# Side-chain replacements in a minibinder against rare lipoprotein A

The target is rare lipoprotein A from a Verrucomicrobiota bacterium, or possibly one domain of it.

Target sequence: MKTLLLWAAVFTTGMSSAFAAPPPSEGTASWYGEEHRGKLMANGKRFNPDKLTAASWFYPLGAKVRVAVKAPRAPRRSVLVTITDRGPAPELVRGGRIIDLAHAAFRYLAPPDSGLVGVTVEYAR

The starting design is an 87-residue minibinder: MKKYKFDISSSPSLHGDFERIAADAEEAGDPEEFIENIELLFEEAVKRKSKDDVDWLKMMAELTAEENPEFKGLKEIAEKYYKEFYA

Co-folded model of the target and the binder:
Amino acid sequence: MKTLLLWAAVFTTGMSSAFAAPPPSEGTASWYGEEHRGKLMANGKRFNPDKLTAASWFYPLGAKVRVAVKAPRAPRRSVLVTITDRGPAPELVRGGRIIDLAHAAFRYLAPPDSGLVGVTVEYAR
Amino acid sequence: MKKYKFDISSSPSLHGDFERIAADAEEAGDPEEFIENIELLFEEAVKRKSKDDVDWLKMMAELTAEENPEFKGLKEIAEKYYKEFYA
């Protein structure tokens, strides 16, 4: 049985192939804030740290994803974000940083001064 | 000119085509089919003048090649088209 034996295989539409790795379901999240306000995002719009958006390489622009704190106990803190940009930097991605959240979105998961938080990421719809 | 397996020129998103190409090549057990068809996606992304598609394909091709040595040729393809696009 392939990767579809994860809990996601029963309750989500995640697709996987041995030839192309699926979007990683787990990793670390960081955030970016006011210092990036107004910078052009990959979707052609200007970044607003007060919106529930994120940068990722693993989802199409416009995708809605749920980012949840990796925790052994429910309920887990989570936030729904729209993918609007590309990032993190490739070397950080290779190190396991799979998503950068706008400041407003990160605050749903952890205090911003934490810098990083372990997360799961999956399509919301 | 390479033979197209399906018409990607009308596809609204190359992300779905990448996933379909990977699934089809895996079902056939054919790593060369995967590499050849991913090159067609790069050609389309450059033709569209789509910065996001080129950047995205480069990132995915590099990650795929790093995870599976059979697909090492994807790095060379990605470098070729990236240089062409940003030349």
């Amino acid at each position: 049985m392939k990767t579809l034996l994860l809990w996601a295989a029963v309750f989500t539409t995640g697709m996987s192939s041995a030839f192309a790795a699926p979007p990683p379901s787990e990793g670390t999240a960081s955030w970016y804030g006011e210092e990036h306000r107004g910078k052009l995002m990959a979707n052609g719009k200007r970044f607003n740290p007060d919106k529930l958006t994120a940068a990722s390489w693993f989802y199409p622009l416009g995708a809605k994803v749920r980012v949840a704190v990796k925790a052994p106990r429910a309920p887990r803190r989570s936030v729904l974000v729209t993918i609007t940009d590309r990032g993190p930097a490739p070397e950080l991605v290779r190190g396991g940083r799979i998503i950068d959240l706008a400041h407003a979105a990160f605050r749903y998961l952890a205090p911003p001064d934490s810098g990083l938080v372990g997360v799961t990421v999956e399509y919301a719809r | 000119m390479k033979k197209y397996k399906f018409d990607i020129s009308s596809s609204p998103s190359l992300h779905g085509d990448f996933e379909r190409i990977a699934a089809d090549a895996e079902e056939a057990g054919d790593p060369e089919e995967f590499i050849e068809n991913i090159e067609l996606l790069f050609e389309e992304a450059v033709k569209r003048k789509s910065k996001d598609d080129v950047d995205w394909l480069k990132m995915m091709a590099e990650l795929t090649a790093e995870e599976n040595p059979e697909f090492k040729g994807l790095k060379e393809i990605a470098e070729k088209y990236y240089k062409e696009f940003y030349a």

The site on the target includes a loop around Phe19, a largely aromatic stretch from Trp57 to Leu61, the loop residue Arg86, and the helical residues Pro90, Val93 and Arg94. Every binding outcome here is judged from a predicted structure, and neither structures nor outcomes are measured. Each trial modifies the best design so far, called the parent sequence, and is compared with it.

Trial 1. Grafting M60F and L63E onto the parent sequence greatly loosens its predicted grip. In the parent, Met60 and Leu63 of helix 3 rest against the target's Phe58, and Met60 also meets Trp57. The variant cannot be placed reliably. A rigid ring may crowd this aromatic patch, or a carboxylate may suit it poorly, but the effects cannot be separated. Both replacements are dropped.

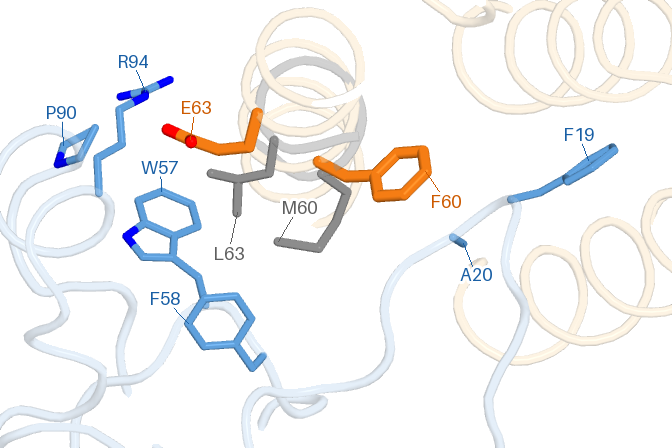
M60F and L63E, overlaid on the parent's pose near target Trp57, Phe58 and Arg94, with old side chains gray, new ones orange and target residues blue. Here and below, any dashes link polar atoms that lie close in one sampled model; the text counts only contacts that most of the models share.

Trial 2. For the E19Y variant, the predicted strength of binding grows. Glu19 in binder helix 1 has no lasting partner, whereas tyrosine lies against the target's Ala20. Binder Leu63 also gains contact with target Arg94. A ring probably covers the small nonpolar alanine better than a charged side chain can. E19Y joins the parent sequence.

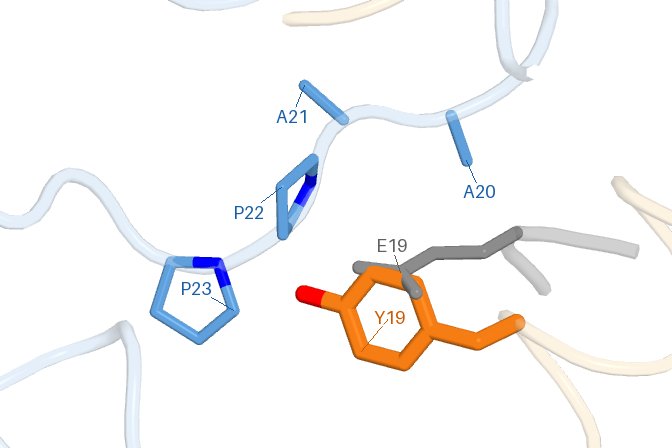
E19Y beside target Ala20, Ala21, Pro22 and Pro23.

Trial 3. For predicted binding, A22M, A25G and T64F together are very harmful. The parent's Ala25 sits against target Phe19, which Ala22 and Thr64 only graze, and the variant has no dependable pose. Larger side chains may leave too little room for that ring, while glycine removes a methyl group and tends to destabilize helices. None is kept.

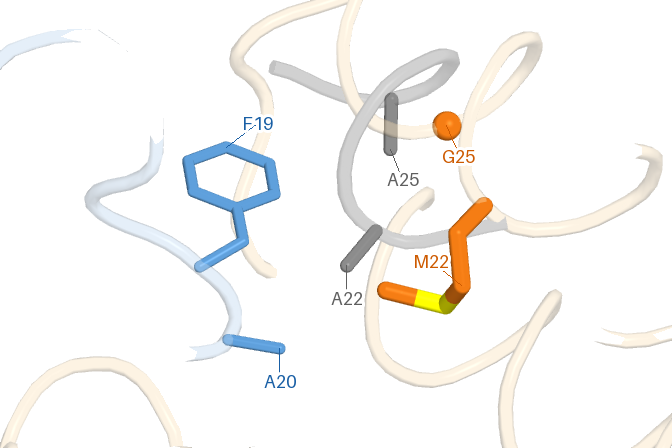
A22M and A25G, overlaid on the parent's pose near target Phe19 and Ala20.

Trial 4. Against the target, the variant with Y19F, D55Q and E67K is predicted to perform far worse than the parent sequence. Binder Phe19 keeps target Ala20 and adds Trp7 and Phe11, Gln55 meets Trp57 as the aspartate does, and Lys67 brushes Ala21 and Pro22. Meanwhile, binder Trp56 and Leu63 stop packing against Trp57 and Arg94, respectively. These losses may matter, but the contacts do not clearly explain so large a drop. The parent stands.

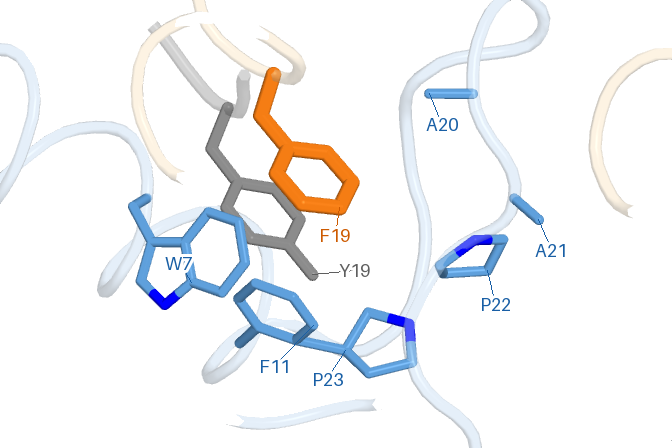
Y19F with target Trp7, Phe11 and Ala20 through Pro23.

Trial 5. Introducing E66W loosens the predicted grip. Glu66 in binder helix 3 forms a salt bridge with target Arg94, and tryptophan keeps the contact without the charge pairing. The pose shifts: binder Glu62 loses its own bridge to Arg94, Leu63 trades Arg94 for Val93, and His15 leaves Pro60. In this background, the acid seems to help hold the binder in position. Glu66 stays.

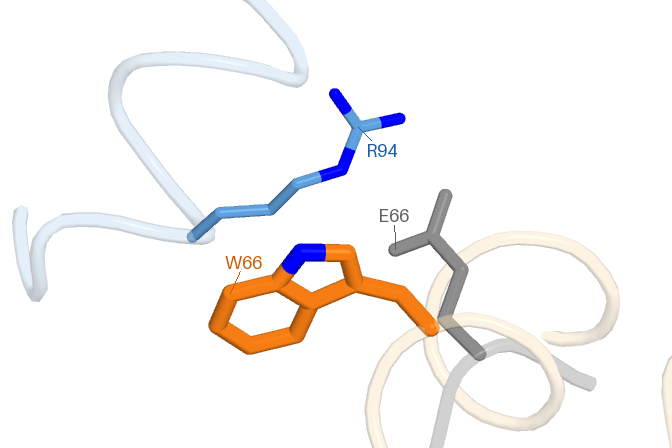
E66W next to target Arg94.

Trial 6. With P12A and G16A, the computed strength of binding grows. Unlike the proline, binder Ala12 touches target Pro60, while position 16 makes no stable contact in either form. Neighboring Ser11 now meets Pro60 and Leu61 and hydrogen-bonds to the Leu61 backbone, although binder Leu63 loses Arg94. Alanine favors helices, so the pair may help seat this end of helix 1. Both are carried forward.

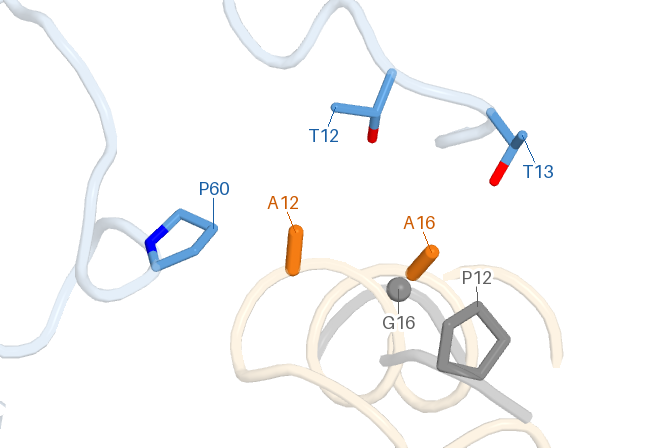
P12A and G16A near target Thr12, Thr13 and Pro60, with the earlier binder overlaid on the new pose.

Trial 7. For modelled binding, the combination of D30W, D52Q and W56Y is severely harmful. The parent's Asp52 forms a salt bridge with target Arg86 and touches Leu61. Its Trp56 lies against Trp57 and Arg86 and hydrogen-bonds to the Trp57 backbone, while Asp30 only skims Phe19. No trustworthy complex emerges for the variant, plausibly because it removes both the charge and the indole from this cluster. All three are discarded.

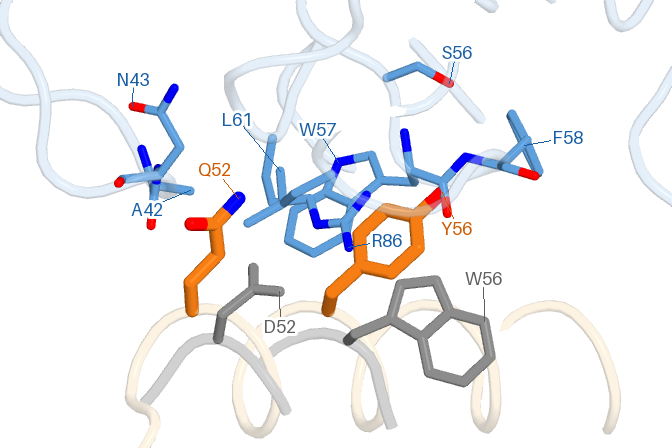
D52Q and W56Y, overlaid on the parent's pose near target Trp57, Leu61 and Arg86.

Trial 8. The variant carrying H15N, E26V and D52F is expected to perform much worse than the parent sequence. Before the change, binder His15 rests on target Tyr59 and Pro60, Glu26 hydrogen-bonds to Ser17 and the Ala18 backbone, and Asp52 pairs with Arg86. Afterward, the binder's placement is uncertain. Losing the ring, the hydrogen bonds or the salt bridge could each contribute. The parent is retained.

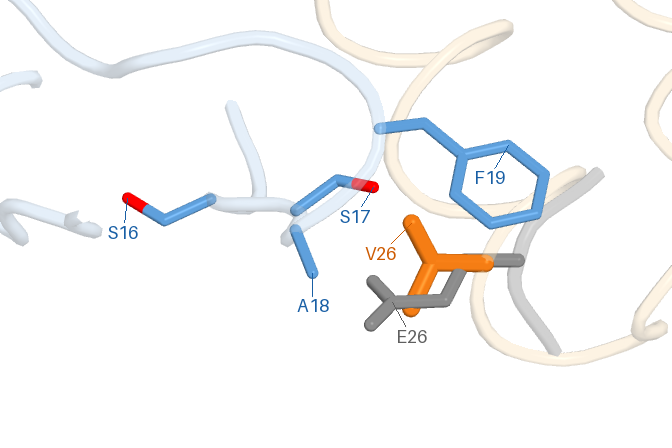
E26V, overlaid on the parent's pose beside target Ser16 through Phe19.

Trial 9. Grafting A12I, E26M and F71L onto the parent sequence sharply loosens its modelled grip. Binder Met26 still touches target Ala18 and Phe19 but lacks the glutamate's hydrogen bonds, and Leu71 preserves the contact with Phe19. Ile12 loses Pro60, and Ser11 comes away from both Pro60 and Leu61. A branched side chain may fit poorly at position 12, though it is not tested alone. None is adopted.

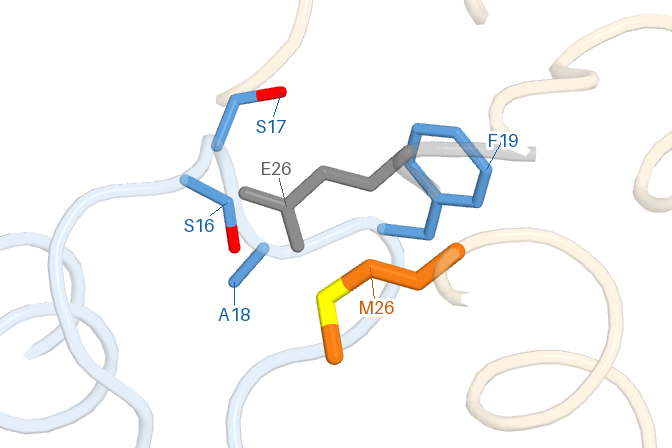
E26M alongside target Ser16 through Phe19.

Trial 10. For the variant with H15F, T64S and F71V, predicted binding strengthens. Binder Phe15 adds target Phe58 to the histidine's partners, Tyr59 and Pro60. Where threonine only grazes the target, Ser64 nestles against Ala20 and hydrogen-bonds to the Ala21 backbone. Val71 still meets Phe19, and Leu63 regains Arg94, while Glu26 gives up its hydrogen bonds. Broader aromatic contact and a closer fit to the loop may both help. All three enter the parent sequence.

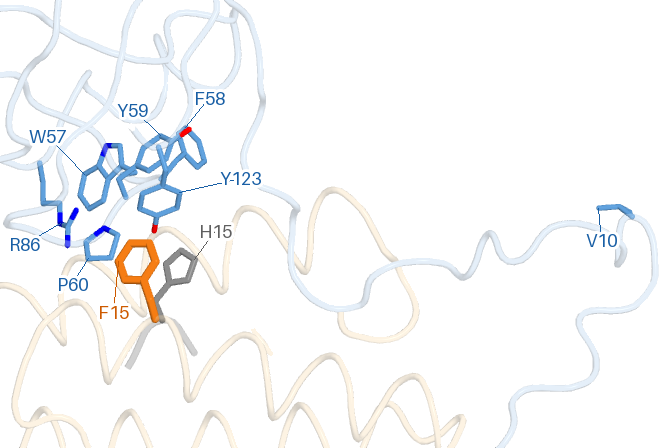
H15F among target Trp57, Phe58, Tyr59 and Pro60.

Trial 11. For predicted binding, F15I, E27W and M60F are jointly very damaging. In the parent, Phe15 spans target Phe58 to Pro60, Met60 lightly touches Ala21, Trp57 and Phe58, and Glu27 has no regular partner. The variant finds no reliable placement. Isoleucine may be a poor substitute for a flat ring, and M60F also features in the decline of trial 1. The set is dropped.

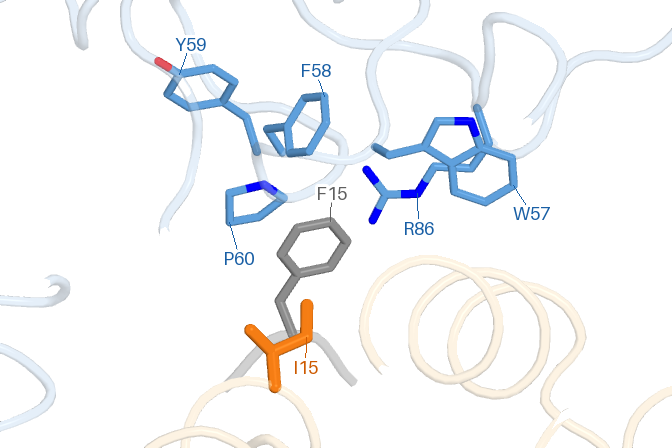
F15I near target Phe58, Tyr59 and Pro60.

Trial 12. Against the target, the M59F variant is predicted to perform on par with the parent sequence. Like methionine, binder Phe59 contacts target Trp57, Pro90 and Val93, and it also reaches Phe58. Binder Ala22 and Glu26 gain hydrogen bonds to Ser17, while Leu63 loses Arg94. This nonpolar patch appears to accept either side chain. Met59 remains.

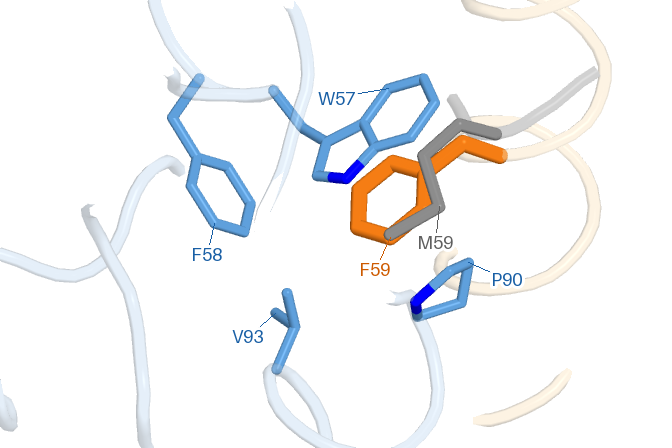
M59F with target Trp57, Phe58, Pro90 and Val93.

Trial 13. Introducing E62N leaves the predicted grip essentially unchanged. The binder's salt bridge from position 62 to target Arg94 becomes a glancing contact, and Leu63 also slips off that arginine. Binder Glu66 is still available to pair with it, which may explain the tolerance. The parent keeps Glu62.

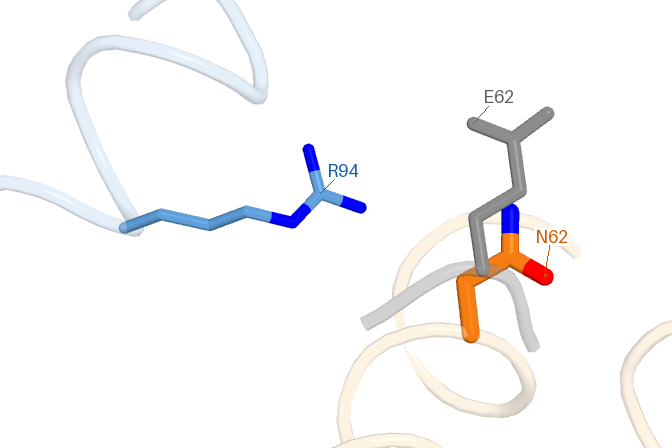
E62N beside target Arg94.

Trial 14. For the F15Y variant, the computed strength of binding persists. Binder Tyr15 stays against target Tyr59 and Pro60 and exchanges packing with Phe58 for a hydrogen bond to its backbone. Binder Trp56 gains Arg86. The new bond may merely repay the cost of taking a hydroxyl out of water. Phe15 is retained.

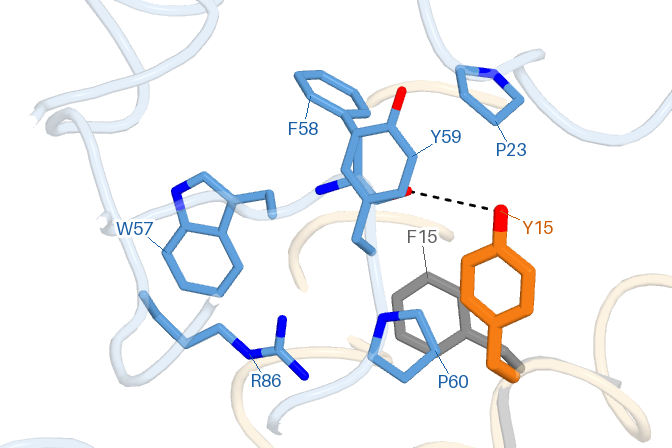
F15Y near target Phe58, Tyr59, Pro60 and Arg86.

Trial 15. For modelled binding, E26H with E66W is inconsequential. Binder His26 settles against target Ser17, Ala18 and Phe19, which the glutamate only brushes, and hydrogen-bonds to the Ser17 backbone. Trp66 touches Arg94, but the salt bridges from positions 62 and 66 disappear, as does Leu63's contact. Since E66W alone is unfavorable in trial 5, either His26 or the newer parent may compensate. Neither replacement is kept.

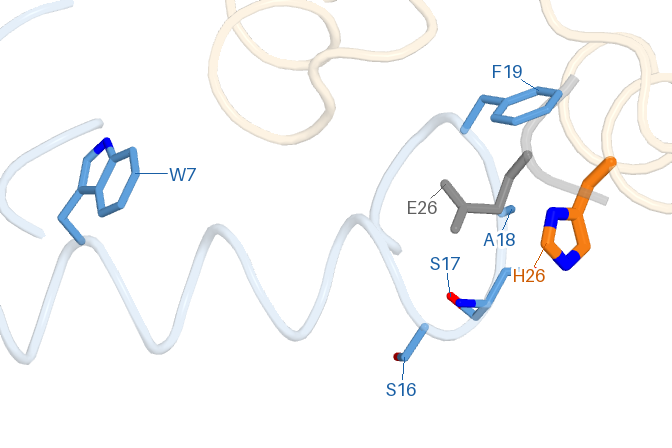
E26H beside target Ser17, Ala18 and Phe19.

Trial 16. The E27M variant is expected to bind about as well as the parent sequence. Neither glutamate nor methionine at this helix 1 position makes persistent contact with the target, so the added nonpolar surface probably has nothing to cover. Glu27 stays.

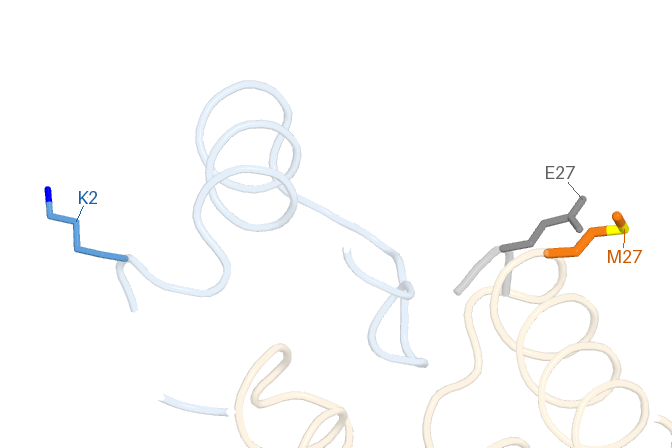
E27M with target Lys2.

Trial 17. Grafting F15T, E27K and S64D onto the parent sequence greatly weakens its predicted grip, and the pose becomes unreliable. Threonine is probably too small to cover target Phe58 through Pro60 as binder Phe15 does. Aspartate also brings a charge to where Ser64 meets target Ala20 and the Ala21 backbone, while position 27 has no established contact to lose. The cause is not isolated, and the parent stands.

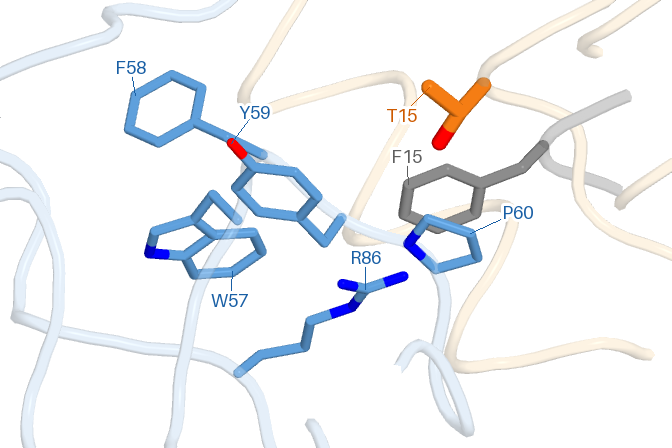
F15T near target Phe58, Tyr59 and Pro60.

Trial 18. For the F15W variant, the predicted strength of binding holds steady. Binder Trp15 keeps target Tyr59 and Pro60, reaches Tyr123, and hydrogen-bonds to the Phe58 backbone in place of packing against that residue. Binder Trp56 gains Arg86. The site seems to accommodate the larger ring without rewarding it, and Phe15 remains.

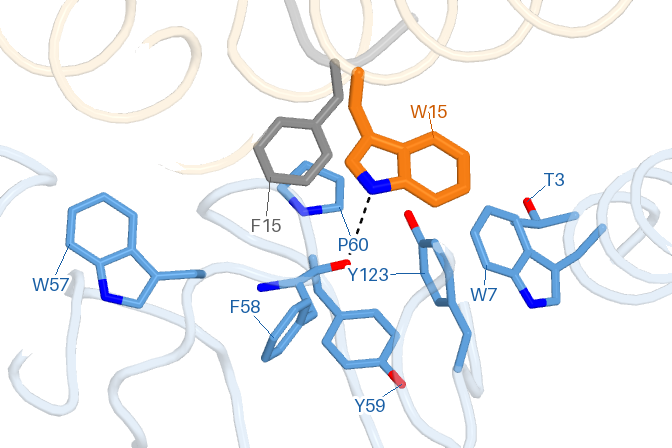
F15W among target Phe58, Tyr59, Pro60 and Tyr123.

The best design comes from trial 10 and carries P12A, H15F, G16A, E19Y, T64S and F71V. It is predicted to bind far better than the starting design, with a confidently modelled interface.

Final sequence: MKKYKFDISSSASLFADFYRIAADAEEAGDPEEFIENIELLFEEAVKRKSKDDVDWLKMMAELSAEENPEVKGLKEIAEKYYKEFYA

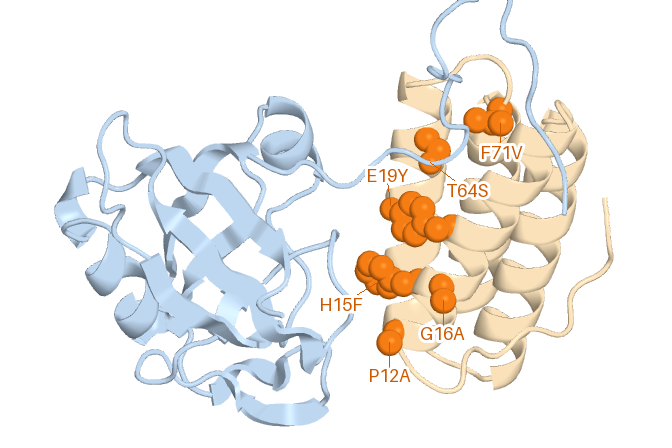
The final complex, with the target pale blue, the binder pale orange and side chains that differ from the start as orange spheres.

Against this target, the predictions favor an aromatic ring at binder position 15, over target Tyr59 and Pro60, with phenylalanine, tyrosine and tryptophan about equal. They also favor alanines at 12 and 16, with Ser11 bonding to the target's Leu61 backbone. Along the target's Phe19 loop, they favor binder Tyr19, the only gain traced to a single replacement, and compact Ser64 and Val71. Binder Ala25, Pro31 and Phe34 supply further nonpolar contact with that Phe19.

On binder helix 3, the favored arrangement keeps Asp52 opposite target Arg86, Trp56 against Trp57, methionine or phenylalanine at 59, Leu63 against Phe58, and Glu66 opposite Arg94. Binder positions 27 and 62 look more forgiving. The predictions caution against a nonaromatic residue at 15, a neutral one at 52, phenylalanine at 60, and bulk or charge at 64, though each of these warnings rests on replacements made in combination.